A phenylalanine on one of the target's helices presents its ring to the binder, with a tryptophan, a histidine and a glutamate nearby. The target is a DUF721 domain-containing protein from Alphaproteobacteria, possibly a single domain of it.

Target sequence: MPLKNNCFNINSYNQASEIISICKKNNKVPILFIKYFLINGFGIHWLQELQRLLLTRFTSKNYKIYVDSKKNYGLFIDLVENQVSYIKVNANNETLKRLKQIAKLNKVLINPKFSIVDLSKTKNLQLKIEKNIK

Starting binder: MKNFEILEIFPLLNSGDDVLVGFVVRLPNGKELWALIRKKGDEYKLIHVKPYTEDAKRAMKAVIKALMEEYEALQ

A model of the two together, with the target as the first chain:
Amino acid sequence: MPLKNNCFNINSYNQASEIISICKKNNKVPILFIKYFLINGFGIHWLQELQRLLLTRFTSKNYKIYVDSKKNYGLFIDLVENQVSYIKVNANNETLKRLKQIAKLNKVLINPKFSIVDLSKTKNLQLKIEKNIK
Amino acid sequence: MKNFEILEIFPLLNSGDDVLVGFVVRLPNGKELWALIRKKGDEYKLIHVKPYTEDAKRAMKAVIKALMEEYEALQ
């Protein structure tokens, strides 16, 4: 069963910051989803800089990070070490067992069944975010 | 003749003198590079490049100033 729509795709600090601000006003904690192409293309540094920027305005309790790592297991390890809450990963059953052990030790949940809201083409971010968290 | 073609731009931060932008560029040899570049004041720093090789780092550093100036002109 998918969880409620507190999960939003983000491509920038501005999107993340606005989502967190709106959710905070509504006593909700958003899950910020990062697509594979961003983190694979720009590296773990992109995530590290995003989190550094967010922590200038928010606390670590105001949001959670969810990243798609696909079959890139090196990236998976980097993500586990960088305080993400969730990782999507494509793996066969044997590999998945090993990845789950690593994730569990670091309090990371893999392959959650979230409904992900894509805000990339949305003009009224506030309305769409509020609609999805209520 | 430009030594690169900008294919995509992914700004992370643009706050006055502090700019952090991801680029996908194509070089004259046809190779595509992904680069994360930070500007602080007048200084440019290559934060990350993919592929993560010395050749890719050198190629991107050679064009980083022109790339960032073109980006700034588009703003």

That phenylalanine is target F42, and the 75-residue minibinder faces it and its neighbors with four strands. All structures and outcomes here come from computational prediction and assessment of the interface, not from measurement. Each edit is made on the incumbent, the best design so far.

## Design 1: F23L

Re: F23L, the binder is predicted to hold the target more loosely. Binder F23, on strand 2, only grazes target F42, yet with leucine the complex cannot be modelled reliably. So faint a contact does not explain the loss. The starting design remains the incumbent.

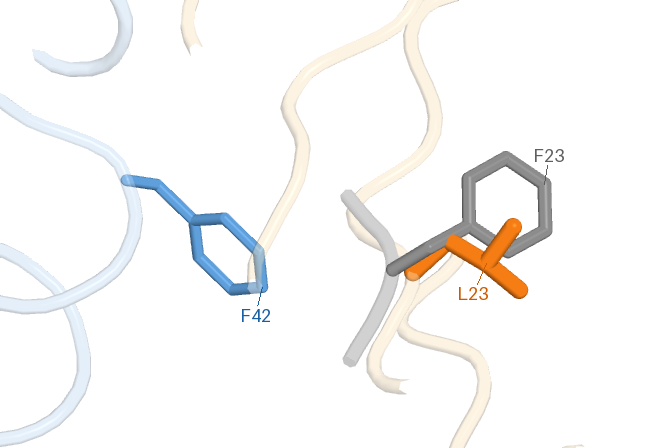
F23L beside target F42, with the old side chain gray, the new one orange and the target residue blue. Only one of the repeated predictions is pictured each time, with dashes for its possible hydrogen bonds; the text counts only contacts that most of the models share.

## Design 2: L12Y

After L12Y, the predicted affinity is lower. Binder L12, on strand 1, nestles among target S12, Y13, W46, E49, L50 and L53. Tyrosine yields no trustworthy binding arrangement, perhaps because its ring and hydroxyl need more room than this largely hydrophobic pocket offers. L12 stays.

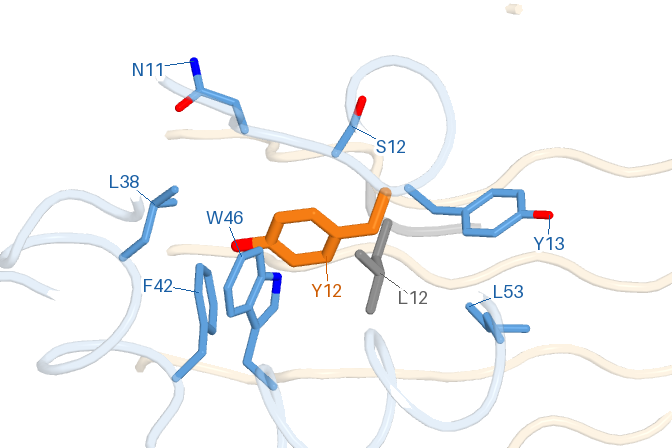
L12Y among target residues including Y13, F42, W46 and L53.

## Design 3: K50N

One would expect the K50N variant to bind about as tightly as the incumbent. On strand 4, binder K50 lies against target N40 and hydrogen-bonds to it. Asparagine instead bonds to the backbone of target N40 and G41. Binder L12 gains a backbone hydrogen bond with target Y13, while binder H48 loses touch with target G43. The trades appear to cancel, and the edit is not kept.

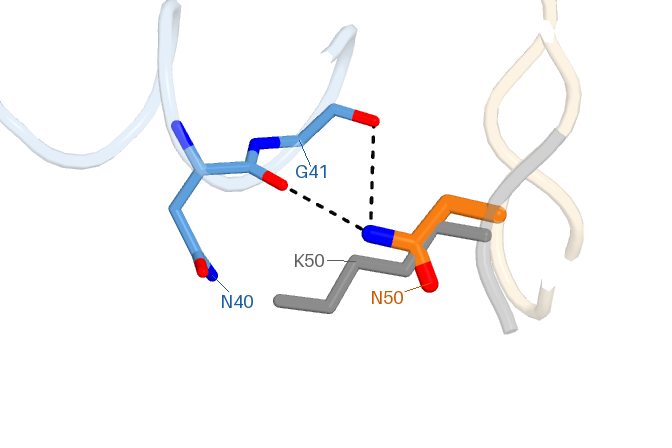
K50N with target N40 and G41.

## Design 4: G22S

If G22S is tested, it is predicted to come out far behind the incumbent. Binder G22, on strand 2, lies just within reach of target F42, and serine leaves the binder's placement uncertain. Glycine has no side chain, so even a small addition may crowd this spot. G22 stays.

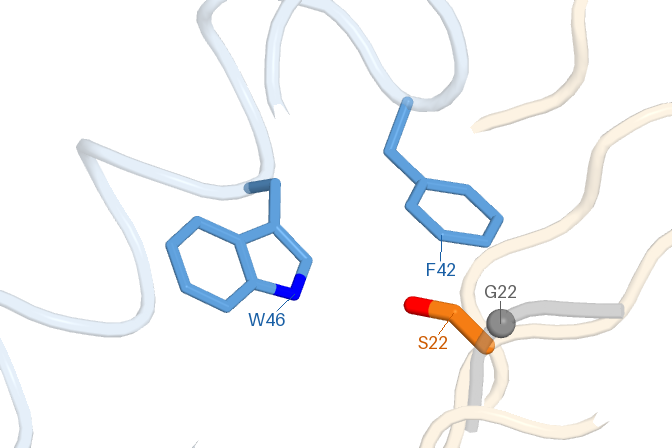
G22S near target F42 and W46.

## Design 5: F10M

Flag on F10M: predicted affinity loss. Binder F10, on strand 1, rests against target F37 and F42 in an aromatic cluster. Methionine gives no dependable model of the complex; its slender, flexible chain may support those rings less well. The edit is dropped.

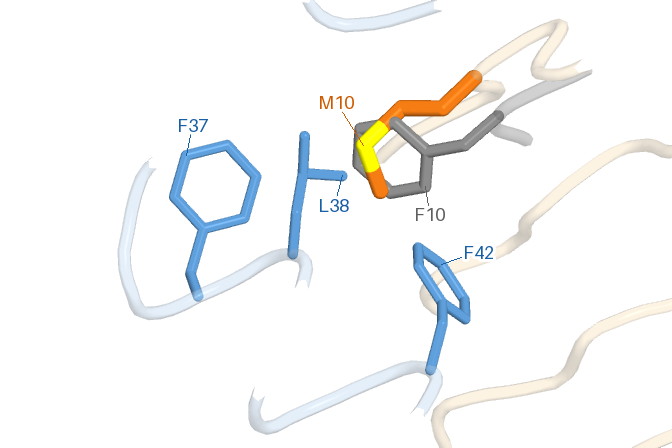
F10M with target F37, L38 and F42.

## Design 6: L13Y

Re: L13Y, the binder is predicted to hold the target far more tightly. On strand 1, binder L13 meets only target L53. Tyrosine keeps that contact and also reaches the target's own Y13, which now forms a backbone-to-backbone hydrogen bond with binder L12. The paired rings plausibly steady this edge of the interface. This design becomes the incumbent.

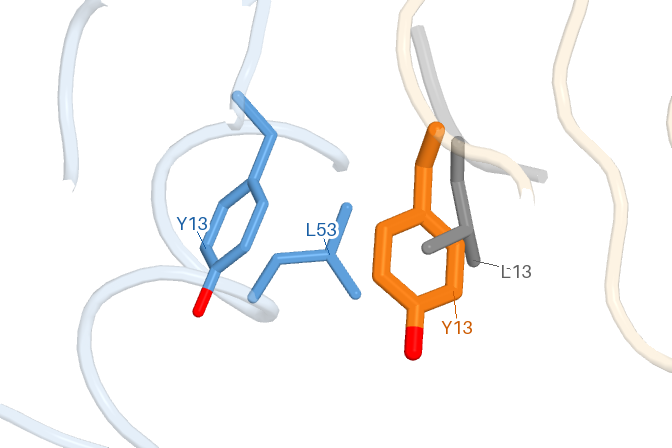
L13Y with target Y13 and L53.

## Design 7: R38V

After R38V, the computed affinity is much lower. Binder R38, on strand 3, has a salt bridge to target E49 in the starting design, but in the incumbent it merely sits near the like-charged target R52. Valine makes no lasting target contact, and binder K40 now approaches target R52, so positive charges still meet. Binder L12 also loses target S12, Y13 and L50, suggesting that the binder shifts. R38 stays.

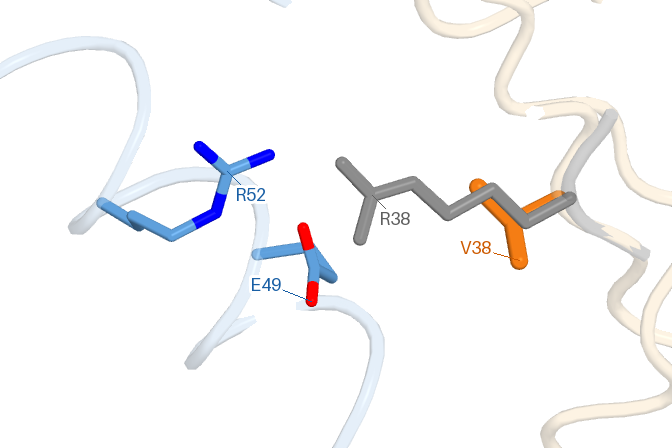
R38V with target E49 and R52.

## Design 8: L36I

One would expect the L36I variant to bind far more weakly than the incumbent. Binder L36, on strand 3, fits against target F42, H45 and W46. With isoleucine, no convincing complex emerges. The side chains are equal in size, so shape is the likely problem: isoleucine branches closer to the backbone. The edit is discarded.

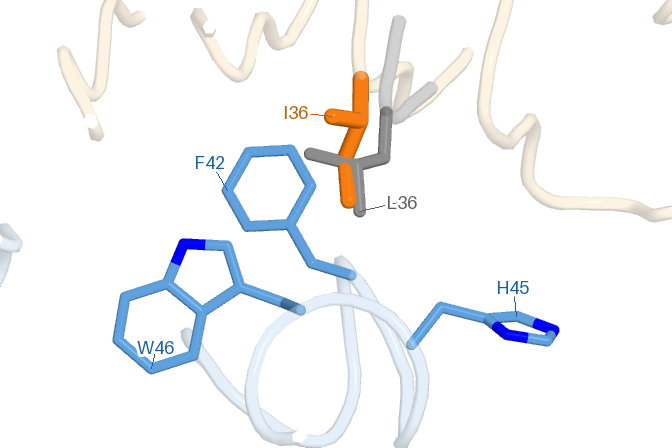
L36I with target F42, H45 and W46.

## Design 9: P11L

If P11L is tested, it is expected to fall behind the incumbent. At this strand 1 position, proline and leucine alike only brush target N11 and S12, so the contacts offer no explanation. Proline's restricted backbone may help position binder F10 and L12. P11 stays.

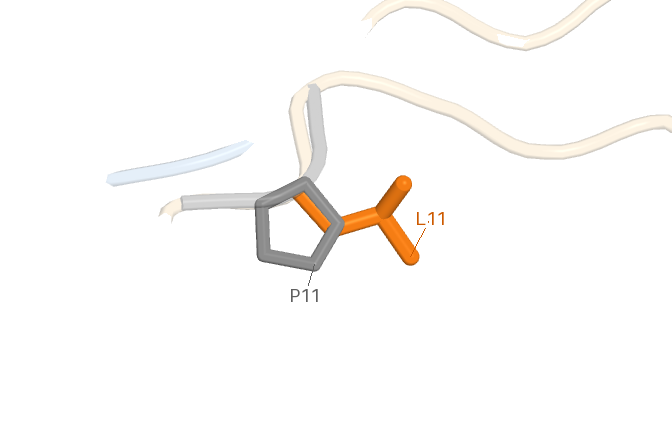
P11L, with no target residue close enough to be drawn.

## Design 10: I47L

Flag on I47L: large predicted affinity gain. Binder I47, on strand 4, leans on target H45. Leucine preserves that contact, extends to target E49 and adds a backbone hydrogen bond with target H45. Moving the branch outward probably lets the strand settle better against the helix. The new incumbent carries L13Y and I47L.

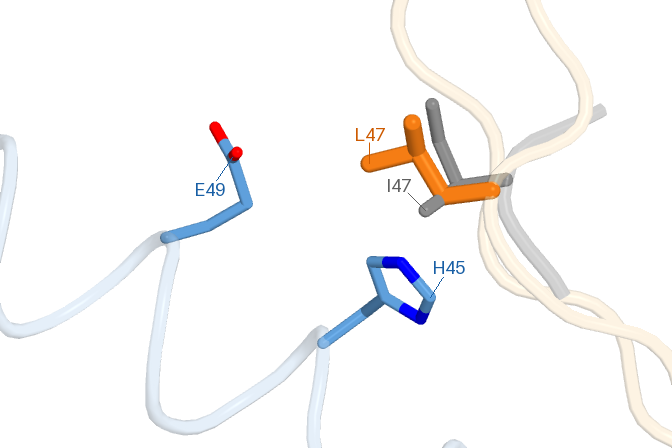
I47L with target H45 and E49.

## Design 11: F23W

Re: F23W, the modelled binding is looser. Tryptophan on strand 2 remains as marginal to target F42 as phenylalanine, while binder L12 regains side-chain packing with target Y13. Neither observation accounts for the loss; position 23 may instead matter to the binder's own fold. F23 stays.

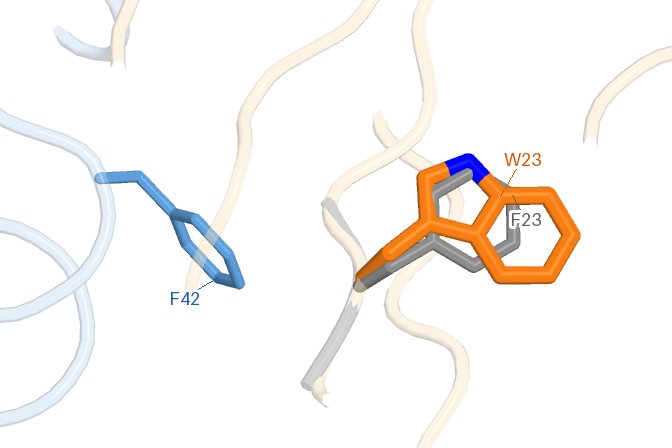
F23W near target F42.

## Design 12: F10L

After F10L, the predicted affinity is about the same. Leucine on strand 1 keeps target F42 but gives up target F37, and binder L47 no longer rests against target H45. A ring thus seems dispensable at position 10, where branched leucine may fill the space better than methionine. The incumbent keeps F10.

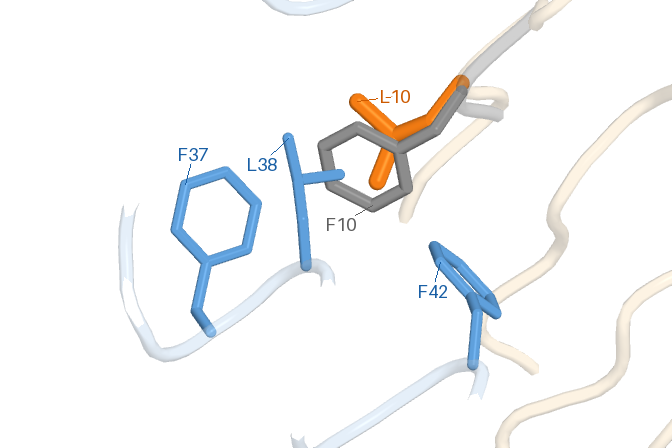
F10L with target F37, L38 and F42.

## Design 13: Y13M

One would expect the Y13M variant to bind much more weakly than the incumbent. Methionine on strand 1 retains the tyrosine's partners, target Y13 and L53, and adds target E49. Contacts also appear elsewhere, including binder L12 with target F42 and binder L20 with target W46. However, binder L12 leaves target S12 and L50, and binder L47 loses its packing against target H45. The new contacts apparently cannot replace the fit that the ring supports. Binder Y13 stays.

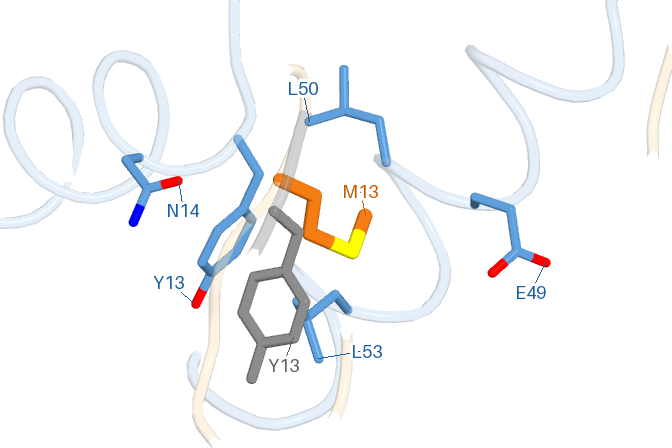
Y13M with target Y13, N14, E49, L50 and L53.

## Design 14: L47T

If L47T is tested, it is predicted to trail the incumbent by a wide margin. Threonine on strand 4 scarcely reaches target H45, losing leucine's hydrogen bond and its packing with target H45 and E49. Binder L36 also loses target F42. Renewed contacts, binder L12 with target Y13 and binder R38's salt bridge to target E49, do not compensate. Threonine is probably too short and branches too early. L47 stays.

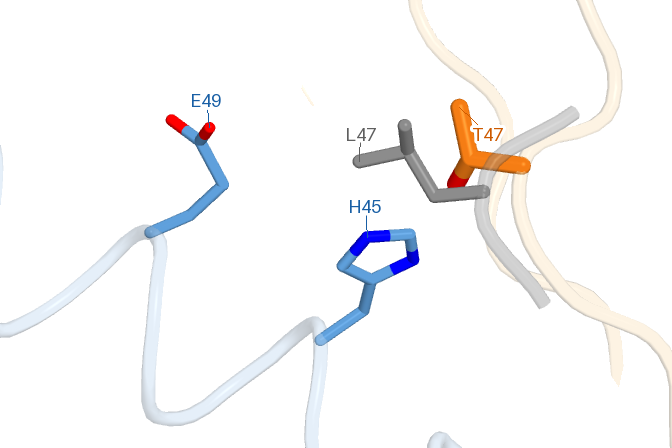
L47T with target H45 and E49.

## Design 15: L36Y

Flag on L36Y: large predicted affinity loss. Tyrosine on strand 3 meets target F42, H45 and W46, as leucine does, and also reaches target E49. The contacts alone do not explain the drop, though a bulky ring may strain a space suited to leucine. The edit is dropped.

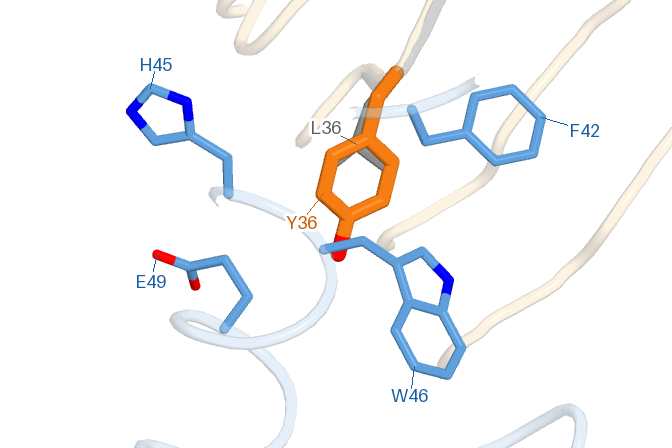
L36Y with target F42, H45, W46 and E49.

## Design 16: L47R

Re: L47R, the binder is predicted to hold the target far more loosely. Arginine on strand 4 forms a salt bridge with target E49 but forfeits leucine's hydrogen bond and its close fit against target H45 and E49. Charged groups pay to shed water, so the bridge may be worth less than what it replaces. L47 stays.

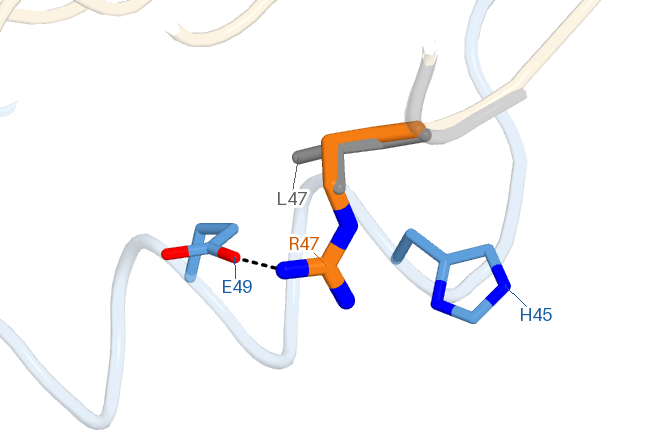
L47R with target H45 and E49.

## What this target wants

The best design carries L13Y and I47L. It is predicted to bind far better than the start, and its interface is modelled with confidence.

Final binder: MKNFEILEIFPLYNSGDDVLVGFVVRLPNGKELWALIRKKGDEYKLLHVKPYTEDAKRAMKAVIKALMEEYEALQ

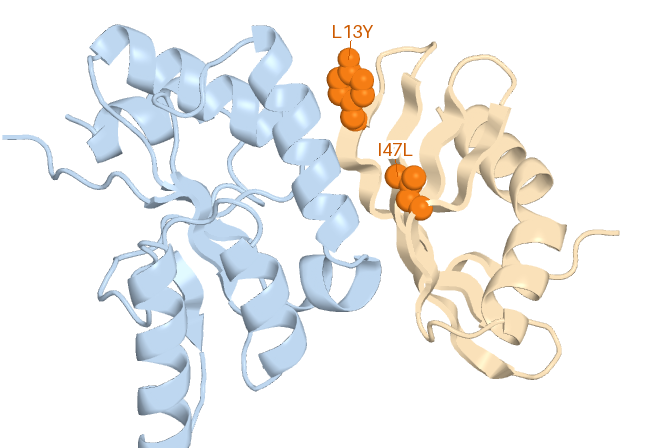
The whole final complex, with the target pale blue, the binder pale orange and the side chains from L13Y and I47L as orange spheres.

The predictions favor a closely fitted, largely hydrophobic sheet face. Binder F10, W34, L36 and H48 surround target F42, although W34 and H48 are untested. Binder position 10 accepts phenylalanine or leucine, with methionine faring worse, and position 36 prefers leucine to isoleucine or tyrosine. Binder L12 suits the pocket by target W46 and L50, with tyrosine at binder position 13 covering target Y13 and L53. Against target H45 and E49, binder position 47 favors leucine over early-branching residues or arginine.

In supporting positions, the predictions favor keeping binder P11, G22, F23 and R38, while position 50 takes lysine or asparagine. They argue against adding bulk at binder positions 12, 22 and 36, and against trading a snug nonpolar side chain for a salt bridge to target E49.